The antibody Fv covers a patch of loops toward the C-terminal end of the nitrite reductase (NADH) small subunit, a surface that mixes charged, polar and hydrophobic side chains. All structures and binding effects here are computed estimates, and none has been tested at the bench.

Target: MSFEKICHINDIIPGTGVCALVNGEQVAVFRPTEAEAVLAISNTDPYFQSNVLSRGLICEHQGELWVASPLKKQRFNLSTGLCMEDAQFSVKAYRAQVVNGDVEIAA

Starting Fv: VH: QVQLVQSGAEVKKPGASVKVSCKAFGYTFTDYYIHWVRQAPGQGLEWVGWISPDSGDTNYAQKFQGRVTMTRDTSISTAYMELSRLRSDDTAVYYCARQFKKAVELDIWGQGTMVTVSS VL: DIQMTQSPSSVSASVGDRVTIACRASESYNNIVNWYQQRPGKAPQLLIYAASKLHSGVPSRFSGSGSGTDFTLTINSLQPEDFATYYCQQLQPKRITFGGGTKLEIK

Computed backbone of the complex, before any changes:
Amino acid sequence: MSFEKICHINDIIPGTGVCALVNGEQVAVFRPTEAEAVLAISNTDPYFQSNVLSRGLICEHQGELWVASPLKKQRFNLSTGLCMEDAQFSVKAYRAQVVNGDVEIAA
Amino acid sequence: QVQLVQSGAEVKKPGASVKVSCKAFGYTFTDYYIHWVRQAPGQGLEWVGWISPDSGDTNYAQKFQGRVTMTRDTSISTAYMELSRLRSDDTAVYYCARQFKKAVELDIWGQGTMVTVSS
Amino acid sequence: DIQMTQSPSSVSASVGDRVTIACRASESYNNIVNWYQQRPGKAPQLLIYAASKLHSGVPSRFSGSGSGTDFTLTINSLQPEDFATYYCQQLQPKRITFGGGTKLEIK
């Protein structure tokens, strides 16, 4: 498992996400704030098998960050991939970091 | 009080089937997955599969595909596991355990049902 | 499928000792690892969920930590009632996997 550079942090608008293909996997990468920090989960909505989670709305619940899918608003924890509505629909979480402005993902 | 109560011990011959029940008390049955986990004497825990009491959907460990059937009767808050074509290495204690659909853990376990398969 | 390897397979310790039990996942997925205690002749009981969260009613001498592939259960001041076998368990979509267990014997 090794980190792959996907973009520069300035390529991700704060409060949004982008998608990337990392070692054959569809990954959604989120920049929650102005800080140079990212969180990453699978881009695939597990209810519909559609690669859309990067386009979801980031929200906070009880001190943790989630993304609401644009399809039916199920929420996925940005750190663990846990689905708030049903744990059996949870998704993979990825290690993500920012090093010298470079956004890196380990798949 | 919240609990899962299983049916009593069974003694079976090789080739037979066994059906174990797991009755839920004190909570909304359809909000929780029911897992089945077995433990052969002196051995560790082995996951068999789960059922969603709400939808009836199941998922079985590959080792048990074709031999296990999990069902439920929501009117009596009871889950069932049936294992067919029994062999001696199916001798084990069979547990049911629940998982809230919005949680990650198996928080309440039944007392276990000993199934002995011997000739 | 993710394999969960526990070590050691057994350990003997004295009352008051600090004991650490390790669980290694064959690959990183989501850091959702649970720990169960099974006393002889009894059903397993939940101790720790989501790697580090203490289940209601579990004594504070128990703690969990870890991320990625490496997870630990620690008992800080071993008590006679802690004689038991301990299992880790990984959550994946629609399935779970148990570790092989660690038998803790009290000297």
């Amino acid at each position: 498992m090794s980190f792959e550079k996907i973009c520069h942090i300035n390529d991700i608008i704060p409060g949004t996400g982008v998608c990337a293909l990392v070692n054959g996997e569809q990954v959604a990468v989120f920049r929650p704030t102005e800080a140079e920090a990212v969180l990453a989960i699978s881009n695939t909505d597990p209810y519909f098998q559609s690669n859309v989670l990067s386009r979801g709305l980031i929200c906070e619940h009880q001190g943790e960050l989630w993304v609401a899918s644009p399809l039916k608003k199920q929420r996925f924890n940005l750190s663990t991939g846990l689905c708030m509505e049903d744990a059996q629909f949870s998704v993979k979480a990825y290690r993500a970091q920012v090093v010298n402005g470079d956004v890196e993902i380990a798949a | 009080q919240v609990q899962l109560v299983q049916s009593g011990a069974e003694v079976k011959k090789p080739g037979a089937s066994v059906k174990v029940s797991c009755k839920a008390f004190g909570y909304t049955f359809t909000d929780y997955y029911i897992h089945w986990v077995r433990q052969a004497p002196g051995q560790g825990l082995e996951w068999v599969g789960w059922i969603s009491p709400d939808s009836g959907d199941t998922n079985y460990a590959q080792k048990f595909q074709g031999r296990v059937t999990m069902t439920r009767d929501t009117s009596i808050s009871t889950a069932y596991m049936e294992l067919s074509r029994l062999r001696s290495d199916d001798t084990a204690v069979y547990y049911c355990a629940r998982q809230f659909k919005k949680a990650v853990e198996l928080d309440i376990w039944g007392q276990g049902t000993m199934v002995t398969v011997s000739s | 499928d993710i394999q969960m390897t526990q070590s050691p397979s057994s350990v003997s310790a004295s009352v008051g000792d600090r004991v650490t039990i390790a669980c290694r996942a064959s690959e990183s997925y989501n850091n959702i690892v649970n720990w169960y205690q099974q006393r002889p002749g009894k059903a397993p009981q939940l101790l720790i969920y989501a790697a580090s969260k203490l289940h209601s009613g579990v004594p504070s001498r128990f703690s969990g930590s870890g991320s990625g592939t490496d997870f630990t259960l620690t008992i800080n001041s071993l008590q006679p009632e802690d004689f038991a076998t301990y299992y880790c368990q990984q959550l994946q979509p629609k399935r779970i996997t148990f570790g092989g267990g660690t038998k803790l014997e009290i000297k």

Binder residues are labeled HC (heavy chain) or LC (light chain), and unlabeled residues belong to the target. Numbering is sequential along each chain and follows no antibody scheme. In the starting model, the HC loops meet L82 and the stretch from E85 to Q88, while the LC loops reach L82, Q88, K92 and A93.

## Variant 1: HC Q99R

HC Q99, in CDR-H3, hydrogen-bonds to Q88. Against the starting design, the HC Q99R variant wins on predicted affinity and becomes the running best.

Arginine keeps the hydrogen bond and also rests against Q88, so its longer side chain probably helps by covering more of that residue. The neighbors adjust: a backbone hydrogen bond to Q88 passes from LC K94 to LC Q92, and HC Y33 no longer leans on Q88.

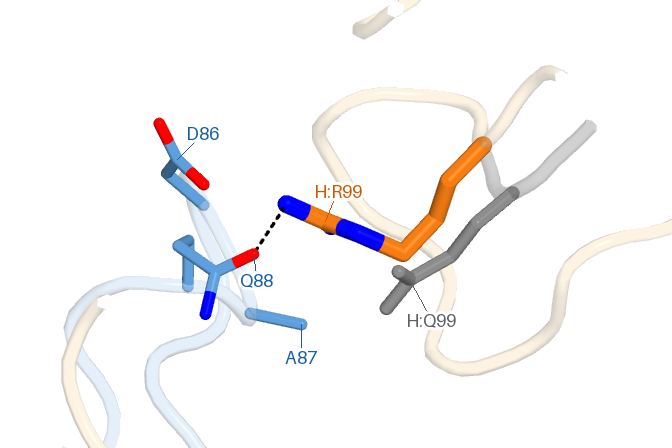
HC Q99R beside D86, A87 and Q88, with the old side chain gray, the new one orange and target residues blue. Only one of the repeated predictions is pictured each time, with dashes for its possible hydrogen bonds; the text counts only contacts that most of the models share.

## Variant 2: LC N30S

LC N30, in CDR-L1, only grazes T80 and V91. Should the binder carry LC N30S, its affinity is expected to hold steady, so the asparagine stays.

Serine brushes T80 alone, and HC R99 picks up a salt bridge to D86 with no net benefit. Exchanging small polar residues at such a loose contact probably matters little.

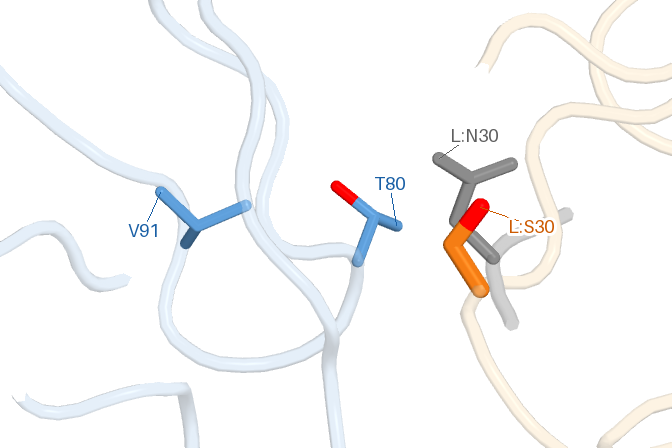
LC N30S near T80 and V91.

## Variant 3: LC Y29E and LC K94S

LC Y29, in CDR-L1, lies against V91 and K92 and shares a main-chain hydrogen bond with A93. LC K94, in CDR-L3, has a similar bond with Q88. When both swaps enter the running best, modeled binding is weakened, and neither is kept.

Glutamate retains only the K92 contact, serine hardly reaches Q88, and LC Q92 loses its bond to Q88, although HC Y33 regains contact there. An acid beside a lysine looks attractive, but may be a poor replacement for a broad ring. Either swap could account for the loss.

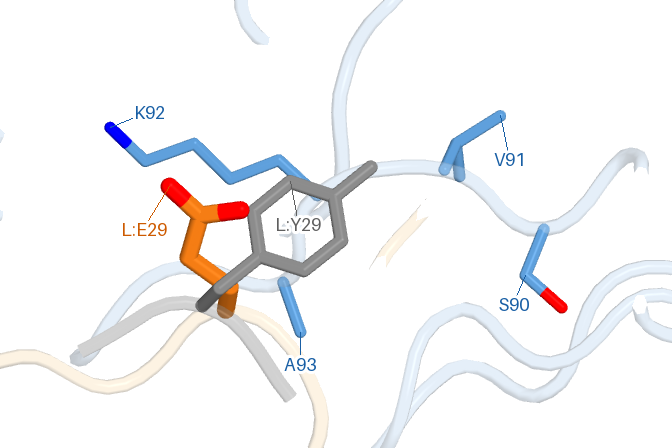
LC Y29E alongside S90, V91, K92 and A93.

## Variant 4: HC S52K and LC N31D

Neither HC S52 in CDR-H2 nor LC N31 in CDR-L1 touches the target consistently. Predicted binding under these two swaps is improved, and both are carried forward.

The lysine forms a salt bridge with D86, the aspartate skims T80, and HC Y33 settles back against Q88. A long, positive side chain reaching an acid that serine could not is the likeliest explanation, though neither swap is tested alone.

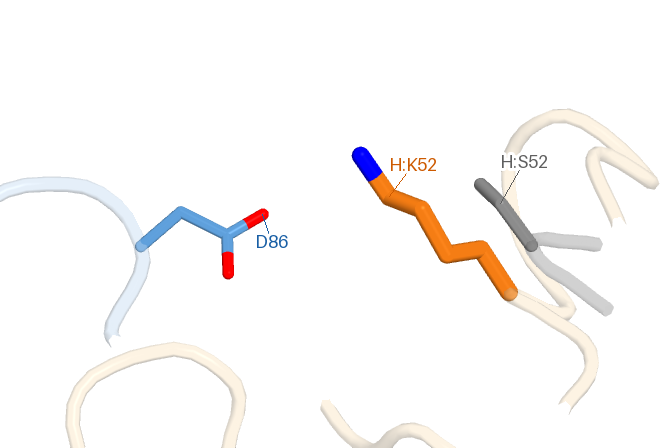
HC S52K with the target's D86.

## Variant 5: HC Y33E

HC Y33, in CDR-H1, hydrogen-bonds to D86 and presses against both D86 and Q88. Variant HC Y33E behaves as a compromised binder in the model and is dropped.

Glutamate finds a hydrogen bond to Q88 but places negative charge beside D86. HC R99 gains a salt bridge to D86, while it, LC Q92 and LC R95 all lose their bonds to Q88. Repulsion and the missing ring probably both contribute.

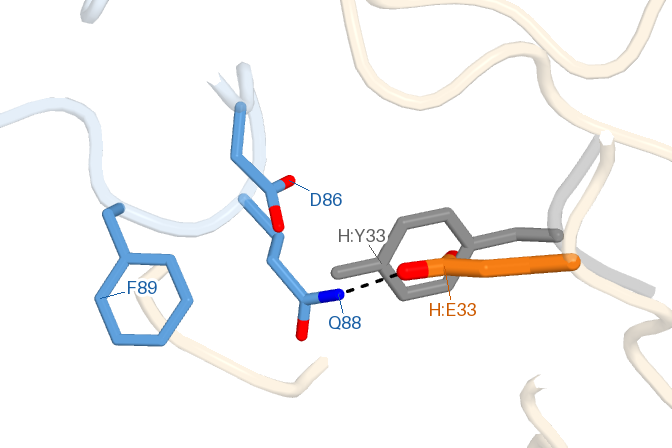
HC Y33E next to D86, Q88 and F89.

## Variant 6: HC V104Y and LC K94E

HC V104, in CDR-H3, has only glancing contact with L82 and A87, as LC K94 now does with Q88. Together the swaps are predicted to weaken binding, so the running best stands.

Tyrosine fits more closely against L82 and A87, while glutamate stays marginal. Q88 gains a hydrogen bond from HC W50 and contact with LC L91, but loses its bond to LC R95. These mostly added contacts do not explain the decline.

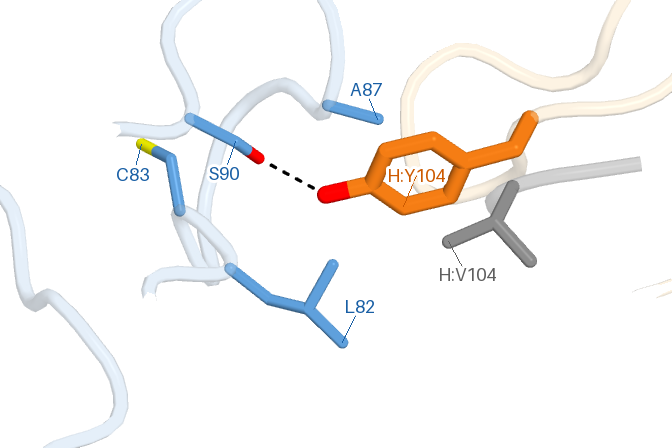
HC V104Y among L82, C83, A87 and S90.

## Variant 7: HC Y33L

Leucine replaces the HC Y33 ring that covers D86 and Q88 and hydrogen-bonds to D86. Against the running best, this variant loses heavily on computed affinity, and tyrosine stays.

Leucine makes no lasting contact with the target. New contacts elsewhere (HC R99 with D86, LC L91 with Q88, LC K94 with F89) fail to compensate. Taken with the glutamate result, this suggests that the site needs tyrosine's combination of reach, flat surface and hydrogen-bonding hydroxyl.

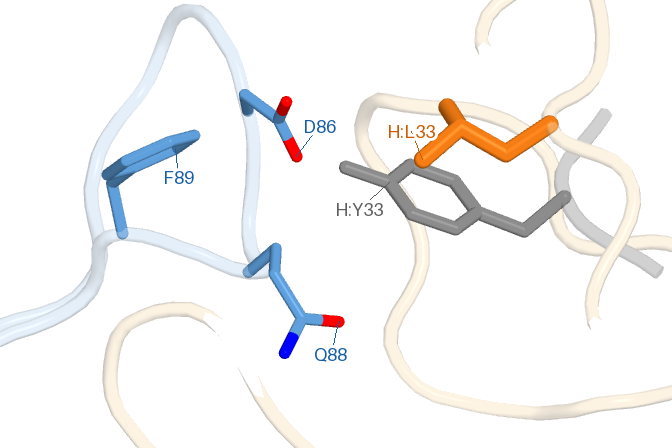
HC Y33L beside D86, Q88 and F89.

## Variant 8: HC R99S

HC R99 both hydrogen-bonds to Q88 and lies along it. Should the binder carry HC R99S, its affinity is expected to fall, so arginine is retained.

Serine scarcely reaches Q88. HC W50 and LC K94 form bonds to Q88, and LC K94 meets F89, but LC Q92 releases Q88 and LC L91 leaves A87. Serine is probably too short to support the arrangement seen with arginine.

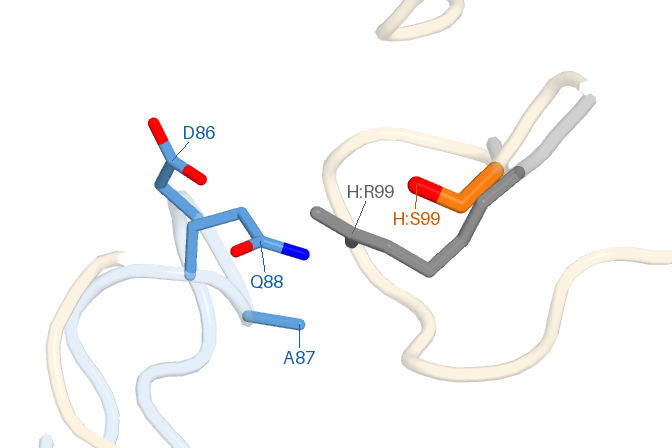
HC R99S near D86, A87 and Q88.

## Variant 9: LC I32F

LC I32, in CDR-L1, sits against L82. When LC I32F is introduced, predicted binding is greatly improved, making this the new running best.

Phenylalanine keeps L82 and extends to T80 and S90. The larger ring likely buries more surface around the hydrophobic leucine, enough to outweigh the lost main-chain bond between LC Y29 and A93.

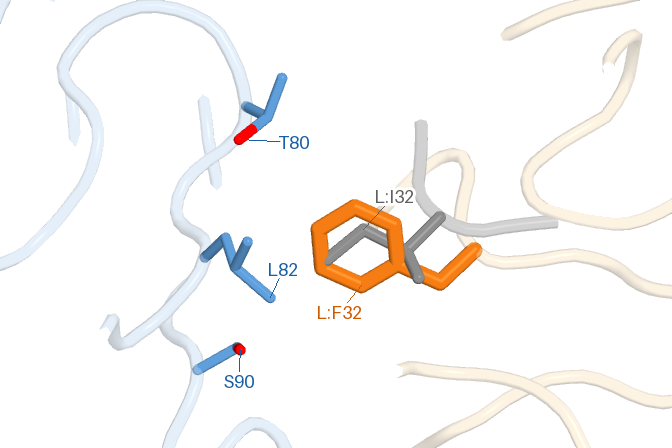
LC I32F with T80, L82 and S90.

## Variant 10: HC K102Y

HC K102, in CDR-H3, lightly brushes L82, M84, E85 and A87. Modeled binding under HC K102Y is impaired, and the swap is discarded.

Tyrosine makes firmer contact with E85 but removes a positive charge near that acid. Lysine may supply an electrostatic attraction that needs no close fit.

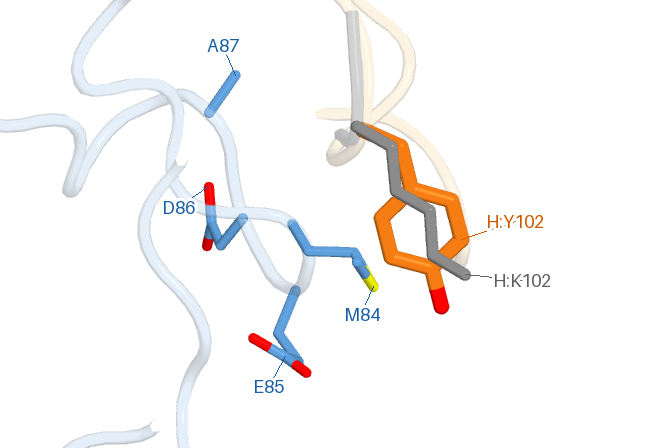
HC K102Y facing M84, E85, D86 and A87.

## Variant 11: LC S28W and LC L91W

The backbone of LC S28, in CDR-L1, hydrogen-bonds to K92, and LC L91, in CDR-L3, rests on A87. The double variant behaves as a severely compromised binder in the model and is set aside.

LC W28 trades the K92 bond for contact with the target's A93, Y94 and R95, while LC W91 spreads over A87, Q88 and S90. LC P93 also reaches S90, but LC Y29 and LC F32 lose their hold there, and LC Q92 loses Q88. One or both bulky rings probably displace better interactions.

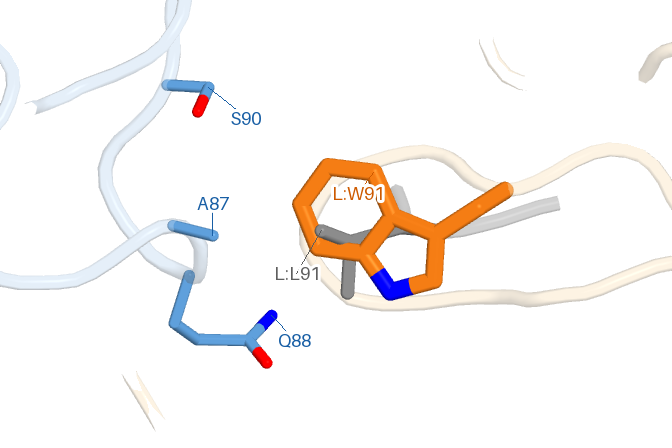
LC L91W beside A87, Q88 and S90.

## Variant 12: HC R99N and LC Y29N

HC R99 hydrogen-bonds to Q88, while LC Y29 now bonds to the S90 backbone and covers V91 and K92. Changing both to asparagine weakens predicted binding, so neither swap is kept.

HC N99 still bonds to Q88, but LC N29 exchanges the tyrosine's contacts for a main-chain bond with A93. LC N30 and LC K94 gain contacts, while HC W50, LC Q92 and LC R95 all let go of Q88. Shorter side chains probably cover these loops less well, though their separate effects are unknown.

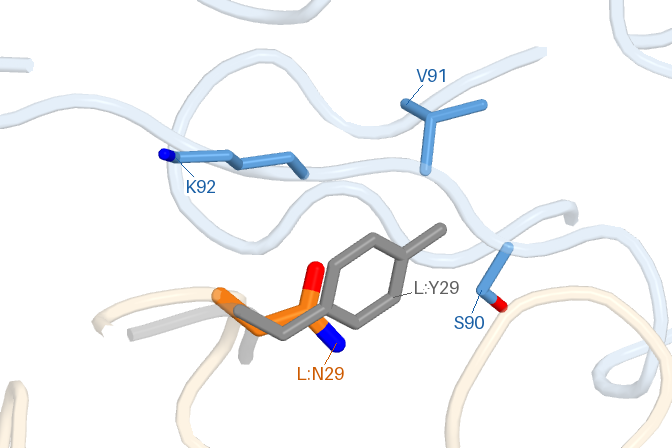
LC Y29N near S90, V91 and K92.

## Variant 13: HC A103Y

HC A103, in CDR-H3, just grazes A87. Against the running best, the HC A103Y variant ties on predicted affinity, and alanine stays.

Tyrosine makes the same faint contact, suggesting that the added ring lies mostly outside the interface.

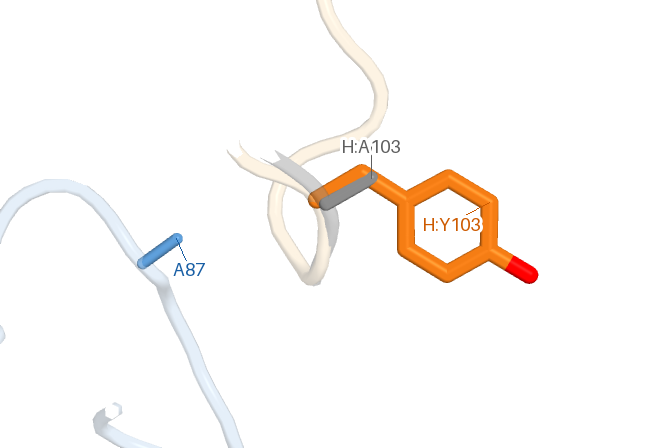
HC A103Y with the target's A87.

## Variant 14: HC K102Y and LC S28D

HC K102 sits loosely by L82, M84, E85 and A87, and LC S28 bonds to K92 through its backbone. Should the binder carry both swaps, its affinity is expected to fall, so the running best is unchanged.

Tyrosine again lies against E85, while aspartate keeps the K92 bond and adds contact with M1. HC K102Y is unfavorable alone and may explain the result, with the aspartate failing to rescue it.

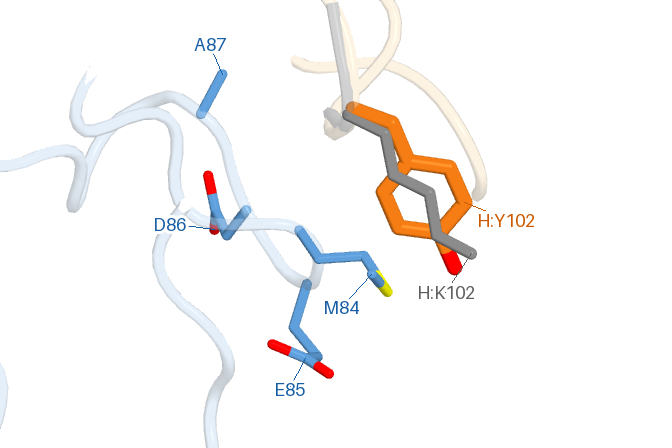
HC K102Y alongside M84, E85, D86 and A87.

## Variant 15: LC F32I and LC K94V

LC F32 spans T80, L82 and S90, whereas LC K94 only skims Q88. When these swaps enter the running best, computed binding is sharply weakened, and both are rejected.

Isoleucine reaches only L82. New hydrogen bonds from LC V94, LC Y29 and LC N30 to the backbones of Q88, A93 and V91, respectively, do not make up the difference. Given variant 9, losing the ring is probably the main cause, although valine may contribute.

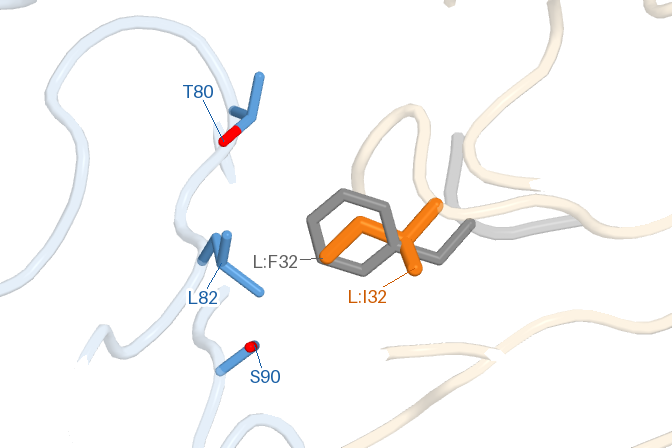
LC F32I near T80, L82 and S90.

## What the predictions favor

The best design overall is variant 9, which carries HC S52K, HC Q99R, LC N31D and LC I32F. It is predicted to bind far better than the start, with a confidently modeled interface.

Final Fv: VH: QVQLVQSGAEVKKPGASVKVSCKAFGYTFTDYYIHWVRQAPGQGLEWVGWIKPDSGDTNYAQKFQGRVTMTRDTSISTAYMELSRLRSDDTAVYYCARRFKKAVELDIWGQGTMVTVSS VL: DIQMTQSPSSVSASVGDRVTIACRASESYNDFVNWYQQRPGKAPQLLIYAASKLHSGVPSRFSGSGSGTDFTLTINSLQPEDFATYYCQQLQPKRITFGGGTKLEIK

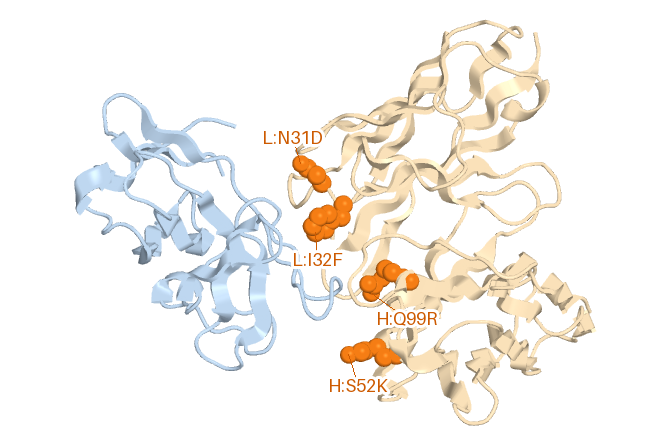
The final complex, with the target pale blue, the binder pale orange and side chains that differ from the start as orange spheres.

The predictions favor aromatic side chains at particular sites. The clearest cases are phenylalanine at LC 32, over T80, L82 and S90, and tyrosine at HC 33, against D86 and Q88. Tyrosine at LC 29, along S90 to K92, also appears preferred, though it is only replaced in paired swaps.

Around the acidic E85 and D86 and nearby Q88, the models prefer long, positive side chains: arginine at HC 99, lysine at HC 102 and probably lysine at HC 52. Q88 is a hub, met also by HC W50 and the backbones of LC Q92 and LC R95. HC K101 and LC L91 hold A87, and LC S28 bonds to K92.

The predictions argue against an acid or leucine at HC 33, shorter residues at HC 99, tyrosine at HC 102, and paired tryptophans at LC 28 and LC 91. The swaps tried at the fringe positions LC 30 and HC 103 offer nothing. Added contact alone does not ensure better predicted binding, so weigh each larger side chain against the charge it removes and the interactions it displaces.